The starting design is a nanobody, a single antibody domain with three binding loops, CDR1 to CDR3. It has no well-defined modelled position on its target, a VRR-NUC domain-containing protein from a viral metagenome.

Target sequence: MIVKLKISEADWQQTVIELAKLSGWSVAHFRSVRVQRKDGSVYYQTPVQADGSGFVDLILAKEGHSVVFAELKVGRNKPSPEQKAWLELLASCPNSQVFLWYPEDFEDVKWILLGGQNNETGGINHGR

Starting nanobody: QVQLVESGGGLVQAGDSLTLSCAASGRTISNYPVGWFRQHPGKEREFVASIAPASRRTYYADSVKGRFTISRDDVKNMVYLQMNSLKPEDTAVYYCAAALRTGVLDDPDDVDYWGQGTQVTVSS

This is the structural model for those sequences.
Amino acid sequence: MIVKLKISEADWQQTVIELAKLSGWSVAHFRSVRVQRKDGSVYYQTPVQADGSGFVDLILAKEGHSVVFAELKVGRNKPSPEQKAWLELLASCPNSQVFLWYPEDFEDVKWILLGGQNNETGGINHGR
Amino acid sequence: QVQLVESGGGLVQAGDSLTLSCAASGRTISNYPVGWFRQHPGKEREFVASIAPASRRTYYADSVKGRFTISRDDVKNMVYLQMNSLKPEDTAVYYCAAALRTGVLDDPDDVDYWGQGTQVTVSS
Repeated sequence: MIVKLKISEADWQQTVIELAKLSGWSVAHFRSVRVQRKDGSVYYQTPVQADGSGFVDLILAKEGHSVVFAELKVGRNKPSPEQKAWLELLASCPNSQVFLWYPEDFEDVKWILLGGQNNETGGINHGR
Repeated sequence: QVQLVESGGGLVQAGDSLTLSCAASGRTISNYPVGWFRQHPGKEREFVASIAPASRRTYYADSVKGRFTISRDDVKNMVYLQMNSLKPEDTAVYYCAAALRTGVLDDPDDVDYWGQGTQVTVSS
């Protein structure tokens, strides 16, 4: 029998945000907000404009490091087509790193945020 | 925007060795897990081997452990599969693969970029 621990996407996002902040990164989180319609019904949306549909959950920045864009998912959830398009577009940009992270990837997340791109010599880490 | 092109497939005899190569273009793959999958006739693609970015940890299907070795050269933007002690059951189309997800790449549903495939045929 396989025992699986379920974690919500919100809890996973919070876990990554907290690790990043403890590791010295500045973090911007683009989260959904509750919106109530005139008829009393409720839906959730991320308040973004222009080409913002499907944009990543997190932008992480630390002086001397490449900027990090991260999409966070849990379980078997996949990026939407819009999210995938953003991930691919951002990955084509110079001087950025783009990730799609699941809770099972937490060891790699720690590697990236804690030491994989250490900037003690100007943002280059050669020993990873 | 990543393009993957396999080479090195062919017809060999059981017990032979063969090296598959995968050239990536359009963008560096240094931040992505990369690997190899294979498809036997009439079957779904199955995991063969993968190698993590940075740490270079390697992962193998049980059927190929000890016989196959995956490696990567991020400077040349290349992925390799050294296949030793080939068996007729290794006959398949081999696909190079890469994923945006940074974890272990062992599920074809996680693959974001596929190569065109290269045929490996192992005769008895």

All structures and binding outcomes here come from computation, not measurement. Residues are numbered sequentially along each chain, not by an antibody scheme. Each step changes the binder in the running best, initially the starting design, and only improvements are carried forward.

## Step 1: Alanine and glycine

Ala54→Gly with Gly103→Ala is expected to lower affinity for the target. The pair removes a methyl group from CDR2 and adds one to CDR3, which may alter loop flexibility. Neither design docks convincingly, so contacts cannot explain the result.

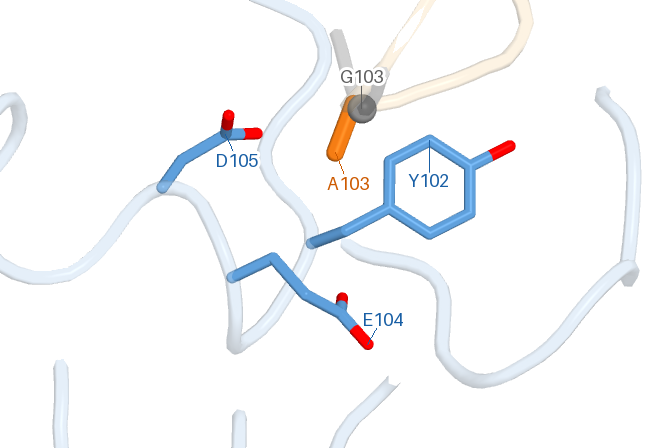
Gly103→Ala near target Tyr102, Glu104 and Asp105, with the old binder laid onto the new pose, the old side chain in gray, the new in orange and target residues in blue. The close-ups each come from a single predicted structure, whose polar contacts are dashed; the discussion ignores those that don't recur across predictions.

## Step 2: Charges in CDR1 and CDR3

The variant with Asn31→Arg, Tyr32→Asp, Asp109→Ala and Asp110→Gly is predicted to bind less well than the running best. CDR1 trades an amide and a ring for opposite charges, while CDR3 loses two acids. The placement stays uncertain, leaving the cause open.

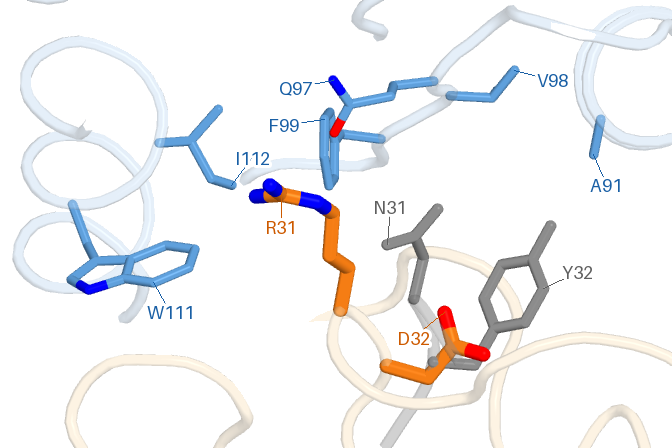
Asn31→Arg and Tyr32→Asp with target Ala91, Gln97, Val98, Phe99 and Trp111.

## Step 3: Neighbours in CDR3

With Arg101→Asp and Thr102→His, predicted affinity falls. One change reverses a charge and the other replaces a small hydroxyl side chain with a ring, but there is still no dependable interface to interpret.

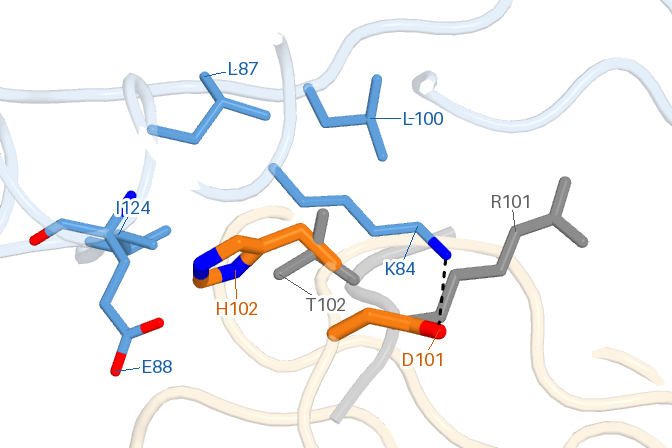
Arg101→Asp and Thr102→His near target Lys84, Leu87, Glu88 and Leu100, with the old binder laid onto the new pose.

## Step 4: Side-chain size in CDR2 and CDR3

Given Pro53→Trp, Ala99→Gly, Thr102→Ser and Val104→Ile, the model expects improved binding, and a defined pose appears. In CDR2, Trp53 lies against Gln97 and Phe99 of a target strand. In CDR3, Ser102 touches the same Phe99 and hydrogen-bonds to the backbone of target Leu100, including a backbone-to-backbone bond. Ile104 only grazes target Asp105, and Gly99 has no consistent partner.

A broad ring and backbone pairing plausibly suit an exposed strand, though no change is tested alone. All four enter the running best.

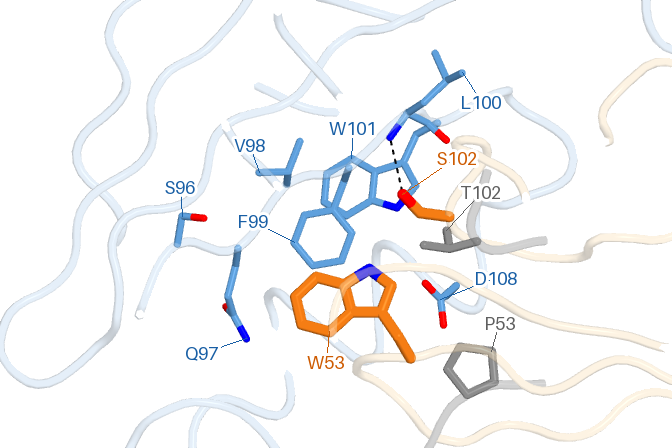
Thr102→Ser and Pro53→Trp with target Gln97, Phe99, Leu100 and Trp101.

## Step 5: Polar groups in CDR1 and CDR2

Asn31→Trp with Ser55→Val is expected to weaken binding, and the pose becomes unreliable. In the running best, Asn31 rests on target Ala91 and hydrogen-bonds to its backbone, while Ser55 bonds to target Asp108 beside Trp111. Valine has no hydroxyl to offer that acid, and tryptophan may be too bulky to replace the amide.

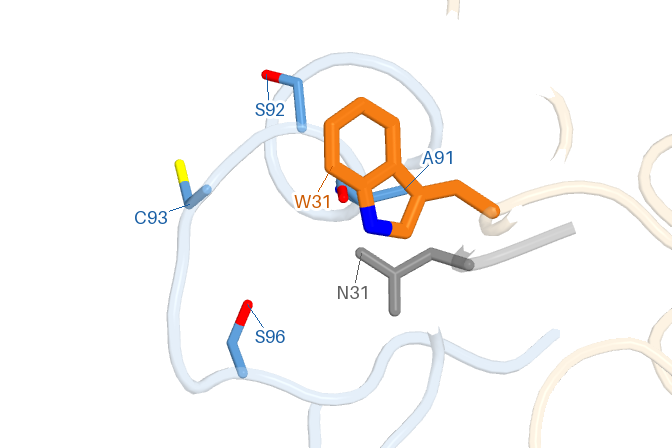
Asn31→Trp with target Ala91, Ser92, Cys93 and Ser96.

## Step 6: Changes across all three loops

The variant with Asn31→Ser, Ala52→Val, Trp53→Gln and Asp110→Leu is predicted to be a far worse binder, with no settled pose. It gives up the Trp53 ring against target Gln97 and Phe99, the Asp110 salt bridge to target Lys78, and the Asn31 amide at target Ala91. Any of these could matter. Ala52 has only a marginal contact to lose, with target Asp108.

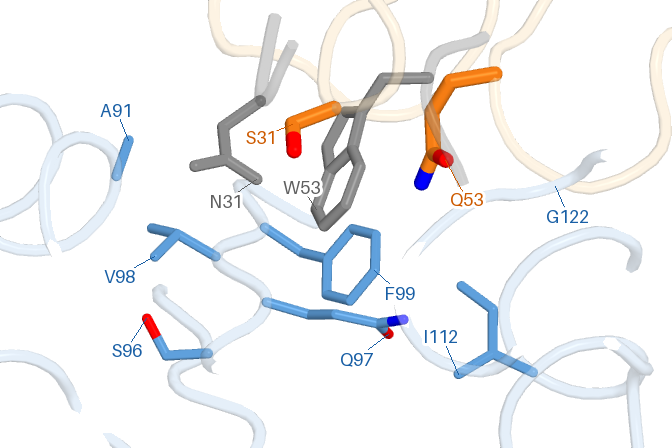
Trp53→Gln and Asn31→Ser with target Ala91, Gln97, Phe99 and Ile112.

## Step 7: Positions 55, 57 and 100

With Ser55→Thr, Arg57→Lys and Leu100→Tyr, predicted affinity rises sharply, and the pose shifts. Thr55 keeps serine's hydrogen bond to target Asp108, adds another through its backbone, and nestles against target Glu107, Asp108 and Trp111. Threonine resembles the valine of step 5 in shape, which suggests that the hydroxyl matters. Lys57, like the arginine before it, stays peripheral.

The binder's Leu100 touches target Lys84, Leu87 and Glu88; Tyr100 instead covers Leu87, Glu88 and Ala91 of that helix and pairs its backbone with target Leu100. Binder Trp53 leaves target Gln97 for Ile112, Gly123 and Ile124, and Asn31 releases target Ala91. The three changes share the credit and join the running best.

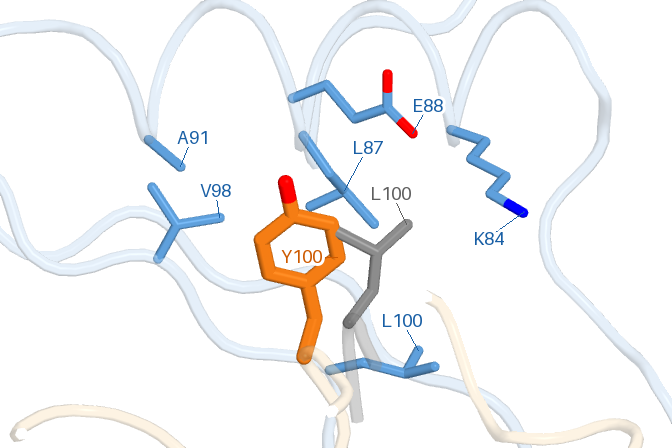
Leu100→Tyr with target Lys84, Leu87, Glu88, Ala91 and Leu100.

## Step 8: Positions 27, 54, 57 and 113

Given Arg27→Gly, Ala54→Ser, Lys57→Arg and Tyr113→Leu, the model expects much weaker binding and can no longer place the binder reliably. Glycine removes the side chain lying along target Ala91 and Ser92. Ala54 fits against target Asp108 and Ile112, with a backbone bond to His126, where a hydroxyl may be awkward. Lys57 and Tyr113 merely brush the target, making them less obvious causes.

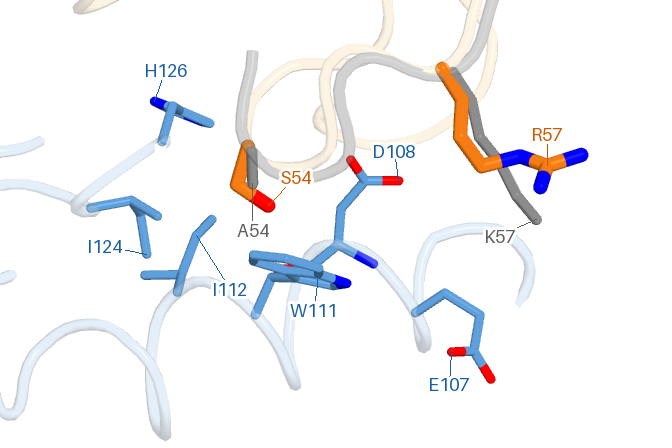
Ala54→Ser and Lys57→Arg near target Glu107, Asp108, Ile112 and His126, with the variant laid onto the earlier pose.

## Step 9: Two prolines

Pro33→Ala with Pro108→Val is expected to raise affinity greatly. Neither position, in CDR1 and CDR3 respectively, holds a lasting target contact before or after. Elsewhere, Asn31 gains target Phe99 and Tyr100 gains target Val98, while Trp53 loses its contact with target Gly123 and its backbone bond to His126.

Proline restricts the backbone, so replacing it may let the loops settle differently, but the contacts do not establish this. Both changes pass into the running best.

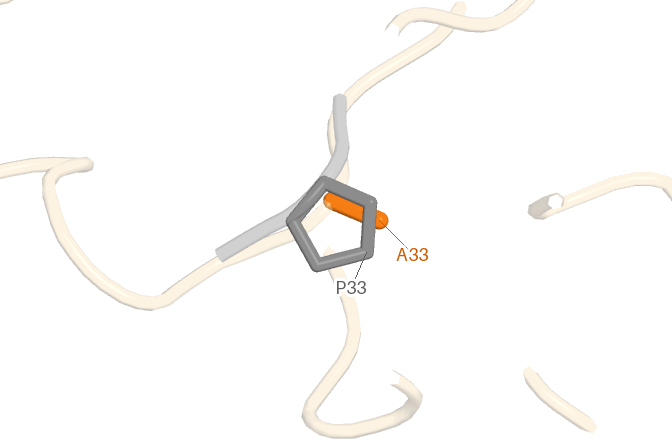
Pro33→Ala, with no target residue close enough to be drawn.

## Step 10: Two arginines and a tyrosine

The variant with Arg27→Tyr, Tyr100→Leu and Arg101→Asn is predicted to bind far less well, and its placement is uncertain. In the running best, Arg27 forms a salt bridge with target Glu88, and Tyr100 hydrogen-bonds to the same acid while touching Leu87, Ala91 and Val98. Arg101 lies along target Leu100 and Tyr102 and pairs with Asp105. Removing both positive charges and the Tyr100 ring probably leaves these acids poorly matched.

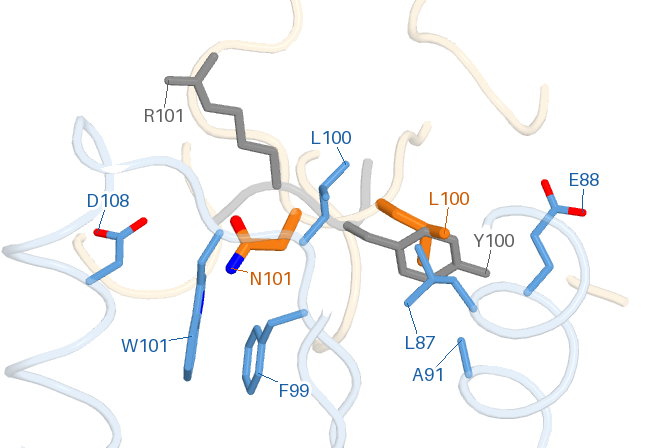
Tyr100→Leu and Arg101→Asn with target Leu87, Glu88, Ala91 and Leu100.

## Step 11: Arginines in CDR1 and CDR2

With Arg27→Tyr and Arg56→Leu, predicted affinity drops steeply. Tyr27 keeps none of arginine's hold on target Glu88, Ala91 and Ser92. Arg56 rests on target His126 and bonds to its backbone, whereas Leu56 finds no regular partner. Binder Ser102 also loses its backbone pairing with target Leu100. Both arginines seem useful for combining reach with hydrogen-bond donors.

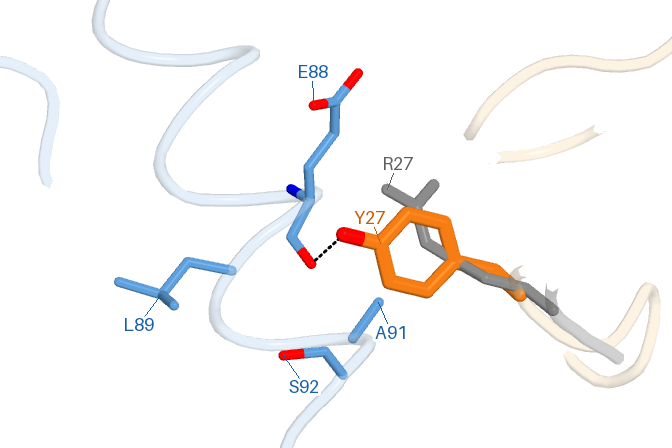
Arg27→Tyr near target Glu88, Ala91 and Ser92, with the old binder laid onto the new pose.

## Step 12: Position 56 and a run of CDR3

Given Arg56→Gly, Tyr100→Leu, Arg101→Gly and Ser102→Ala, the model expects greatly diminished binding in a shifted pose. Gly56 loses target His126. The binder's Leu100 still reaches target Leu87, Glu88 and Val98 but cannot hydrogen-bond through its side chain. Gly101 lacks the salt bridge to target Asp105, and Ala102 loses serine's bonds to target Leu100 and Trp101. Gly101 takes over backbone pairing with target Leu100, which apparently cannot make up for the missing side chains.

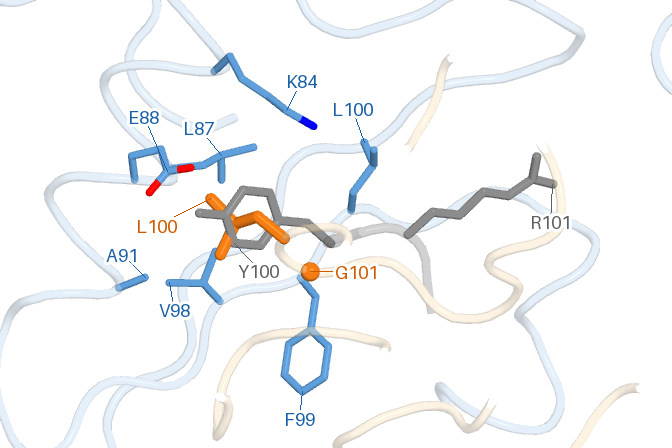
Tyr100→Leu and Arg101→Gly with target Leu87, Glu88, Val98 and Leu100.

## Step 13: Threonines in CDR1 and CDR2

Arg27→Thr with Lys57→Thr is expected to lower affinity. Short, neutral Thr27 loses the salt bridge to target Glu88 and the contacts with Ala91 and Ser92, and nearby Asn31 lets go of target Gln97 and Phe99. Thr57 gives up only a glancing contact with target Glu107, so position 27 is the likelier cause.

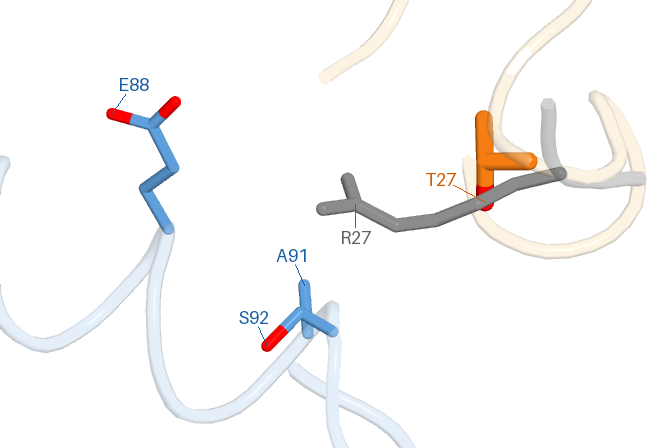
Arg27→Thr with target Glu88, Ala91 and Ser92.

## Step 14: Positions 30, 56, 102 and 110

The variant with Ser30→Thr, Arg56→Ala, Ser102→Asp and Asp110→Ala is predicted to be a much poorer binder, and it sits differently. Asp102 loses serine's bonds to target Leu100 and Trp101 and brings a negative charge near target Asp105, a likely mismatch. Ala110 forfeits the salt bridge to target Lys78. Ala56 still touches target His126 but loses the hydrogen bond, while position 30 stays on the fringe.

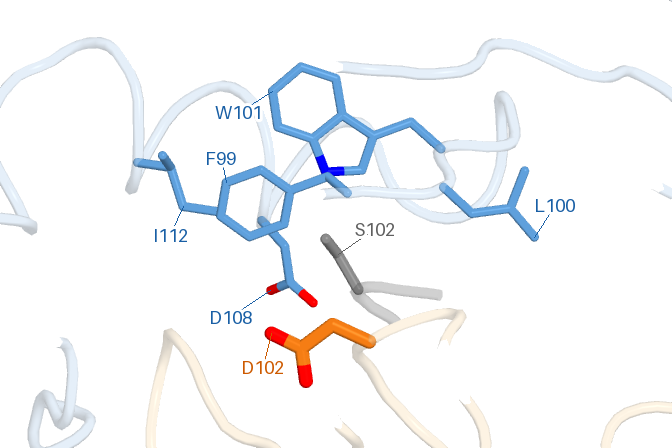
Ser102→Asp with target Phe99, Leu100, Trp101 and Asp108.

## Step 15: Shorter polar side chains

With Asn31→Ser and Arg56→Gln, predicted affinity declines. Ser31 keeps contact with target Phe99 but loses asparagine's hydrogen bond to Gln97. Gln56 only skims target His126, without arginine's bond to its backbone. Polarity alone seems insufficient, perhaps because both replacements fall short of their partners.

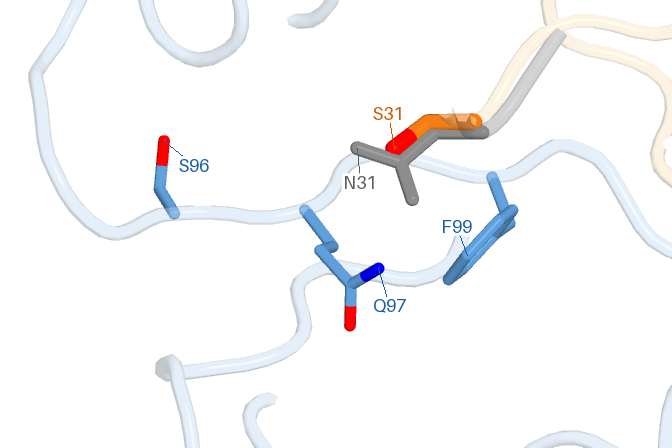
Asn31→Ser with target Ser96, Gln97 and Phe99.

## Step 16: Charges in CDR2 and CDR3

Given Ala52→Arg, Lys57→His, Arg101→Gly and Tyr113→Phe, the model expects far weaker binding, with an altered pose. Gly101 loses the salt bridge to target Asp105. Arg52, replacing a marginal alanine, takes up that bridge and bonds to the backbone of target Glu104. Phe113 lacks the hydroxyl that bonds to target Glu88, Arg27 loses that acid too, and His57 drifts free of target Glu107. Reaching the same acid from another loop evidently does not preserve the surrounding fit.

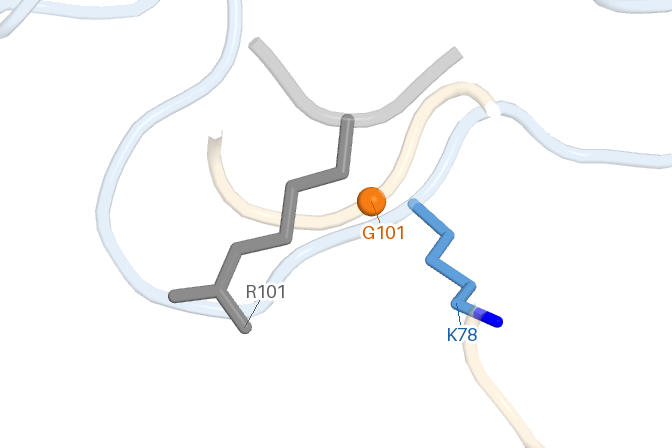
Arg101→Gly near target Lys78, with the old binder laid onto the new pose.

## Step 17: Positions 27 and 103

Arg27→Thr with Gly103→His is expected to lower affinity greatly, leaving no trustworthy pose. Threonine again removes the charge that pairs with target Glu88. Step 13 includes the same change with a milder predicted loss, so histidine may add harm: Gly103 sits close to target Asp105 and Asp108, where a ring could crowd the loop.

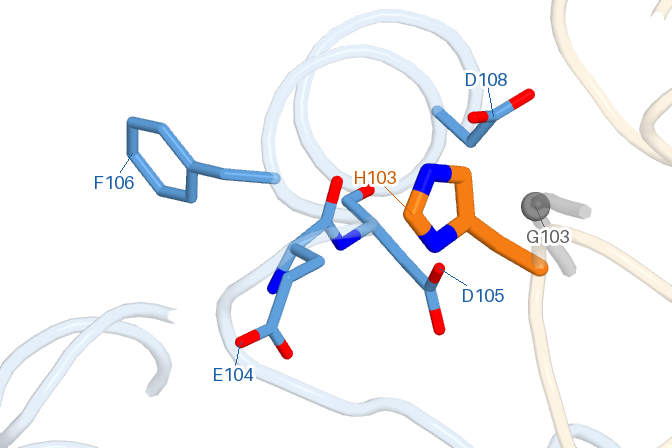
Gly103→His near target Glu104, Asp105 and Asp108, with the variant laid onto the earlier pose.

## Step 18: Either side of Gly103

The variant with Ser102→Thr and Ile104→Pro is predicted to bind far less well than the running best. Thr102 keeps serine's bonds to target Leu100 and Trp101 and adds packing against Trp101 and Asp108. Pro104 abandons isoleucine's contact with target Ile2 and just grazes Asp105, while Asn31 loses target Gln97 and Phe99. Proline may distort the loop, though threonine's extra methyl cannot be ruled out.

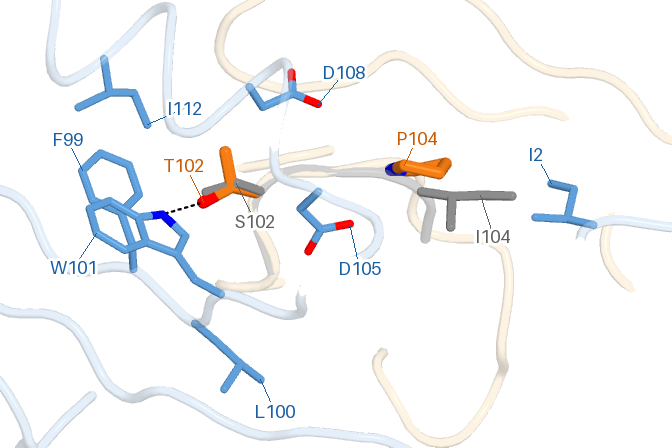
Ser102→Thr and Ile104→Pro with target Ile2, Leu100, Trp101, Asp105 and Asp108.

## The resulting design

The overall best comes from step 9 and carries Pro33→Ala, Pro53→Trp, Ser55→Thr, Arg57→Lys, Ala99→Gly, Leu100→Tyr, Thr102→Ser, Val104→Ile and Pro108→Val. It is predicted to bind far better than the start, through a confidently modelled interface.

Final nanobody: QVQLVESGGGLVQAGDSLTLSCAASGRTISNYAVGWFRQHPGKEREFVASIAWATRKTYYADSVKGRFTISRDDVKNMVYLQMNSLKPEDTAVYYCAAGYRSGILDDVDDVDYWGQGTQVTVSS

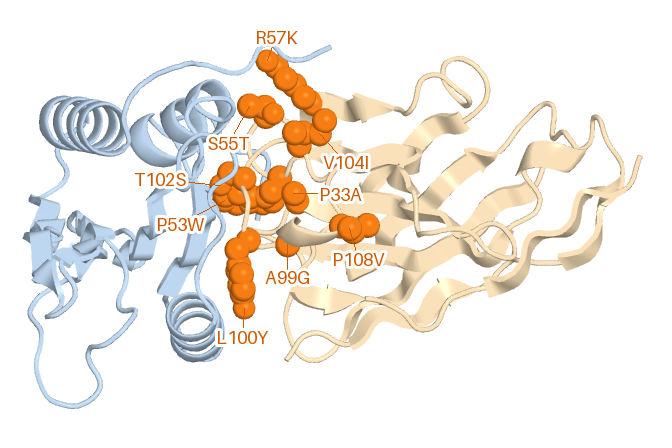
The whole final complex, with the target in pale blue, the binder in pale orange and side chains that differ from the start as orange spheres.

Because every step combines changes, preferences at single positions remain inferences. At the centre, the predictions favor a CDR3 that pairs its backbone with target Leu100. Binder Tyr100 supplies a ring for target Leu87, Ala91 and Val98 and a hydrogen bond to Glu88, while small, polar Ser102 bonds to target Trp101.

In CDR2, they favor a large aromatic at position 53 against target Phe99 and Ile112, a compact alanine at 54, and a hydroxyl at 55 for target Asp108. Around this core, they favor matched charges: binder Arg27 with target Glu88, Arg101 with target Asp105, and Asp107 and Asp110 with target Lys78. Binder Asn31 and Arg56 provide the reach to bond with target Gln97 and His126, and Ile104 offers a nonpolar surface to target Ile2.

The predictions disfavor shortening or neutralizing the binder's arginines at 27, 56 and 101, placing an acid at 102, or adding bulk at 103. They also lean against proline at 33, 104 and 108, a reminder that loop shape may matter even where a residue makes no contact.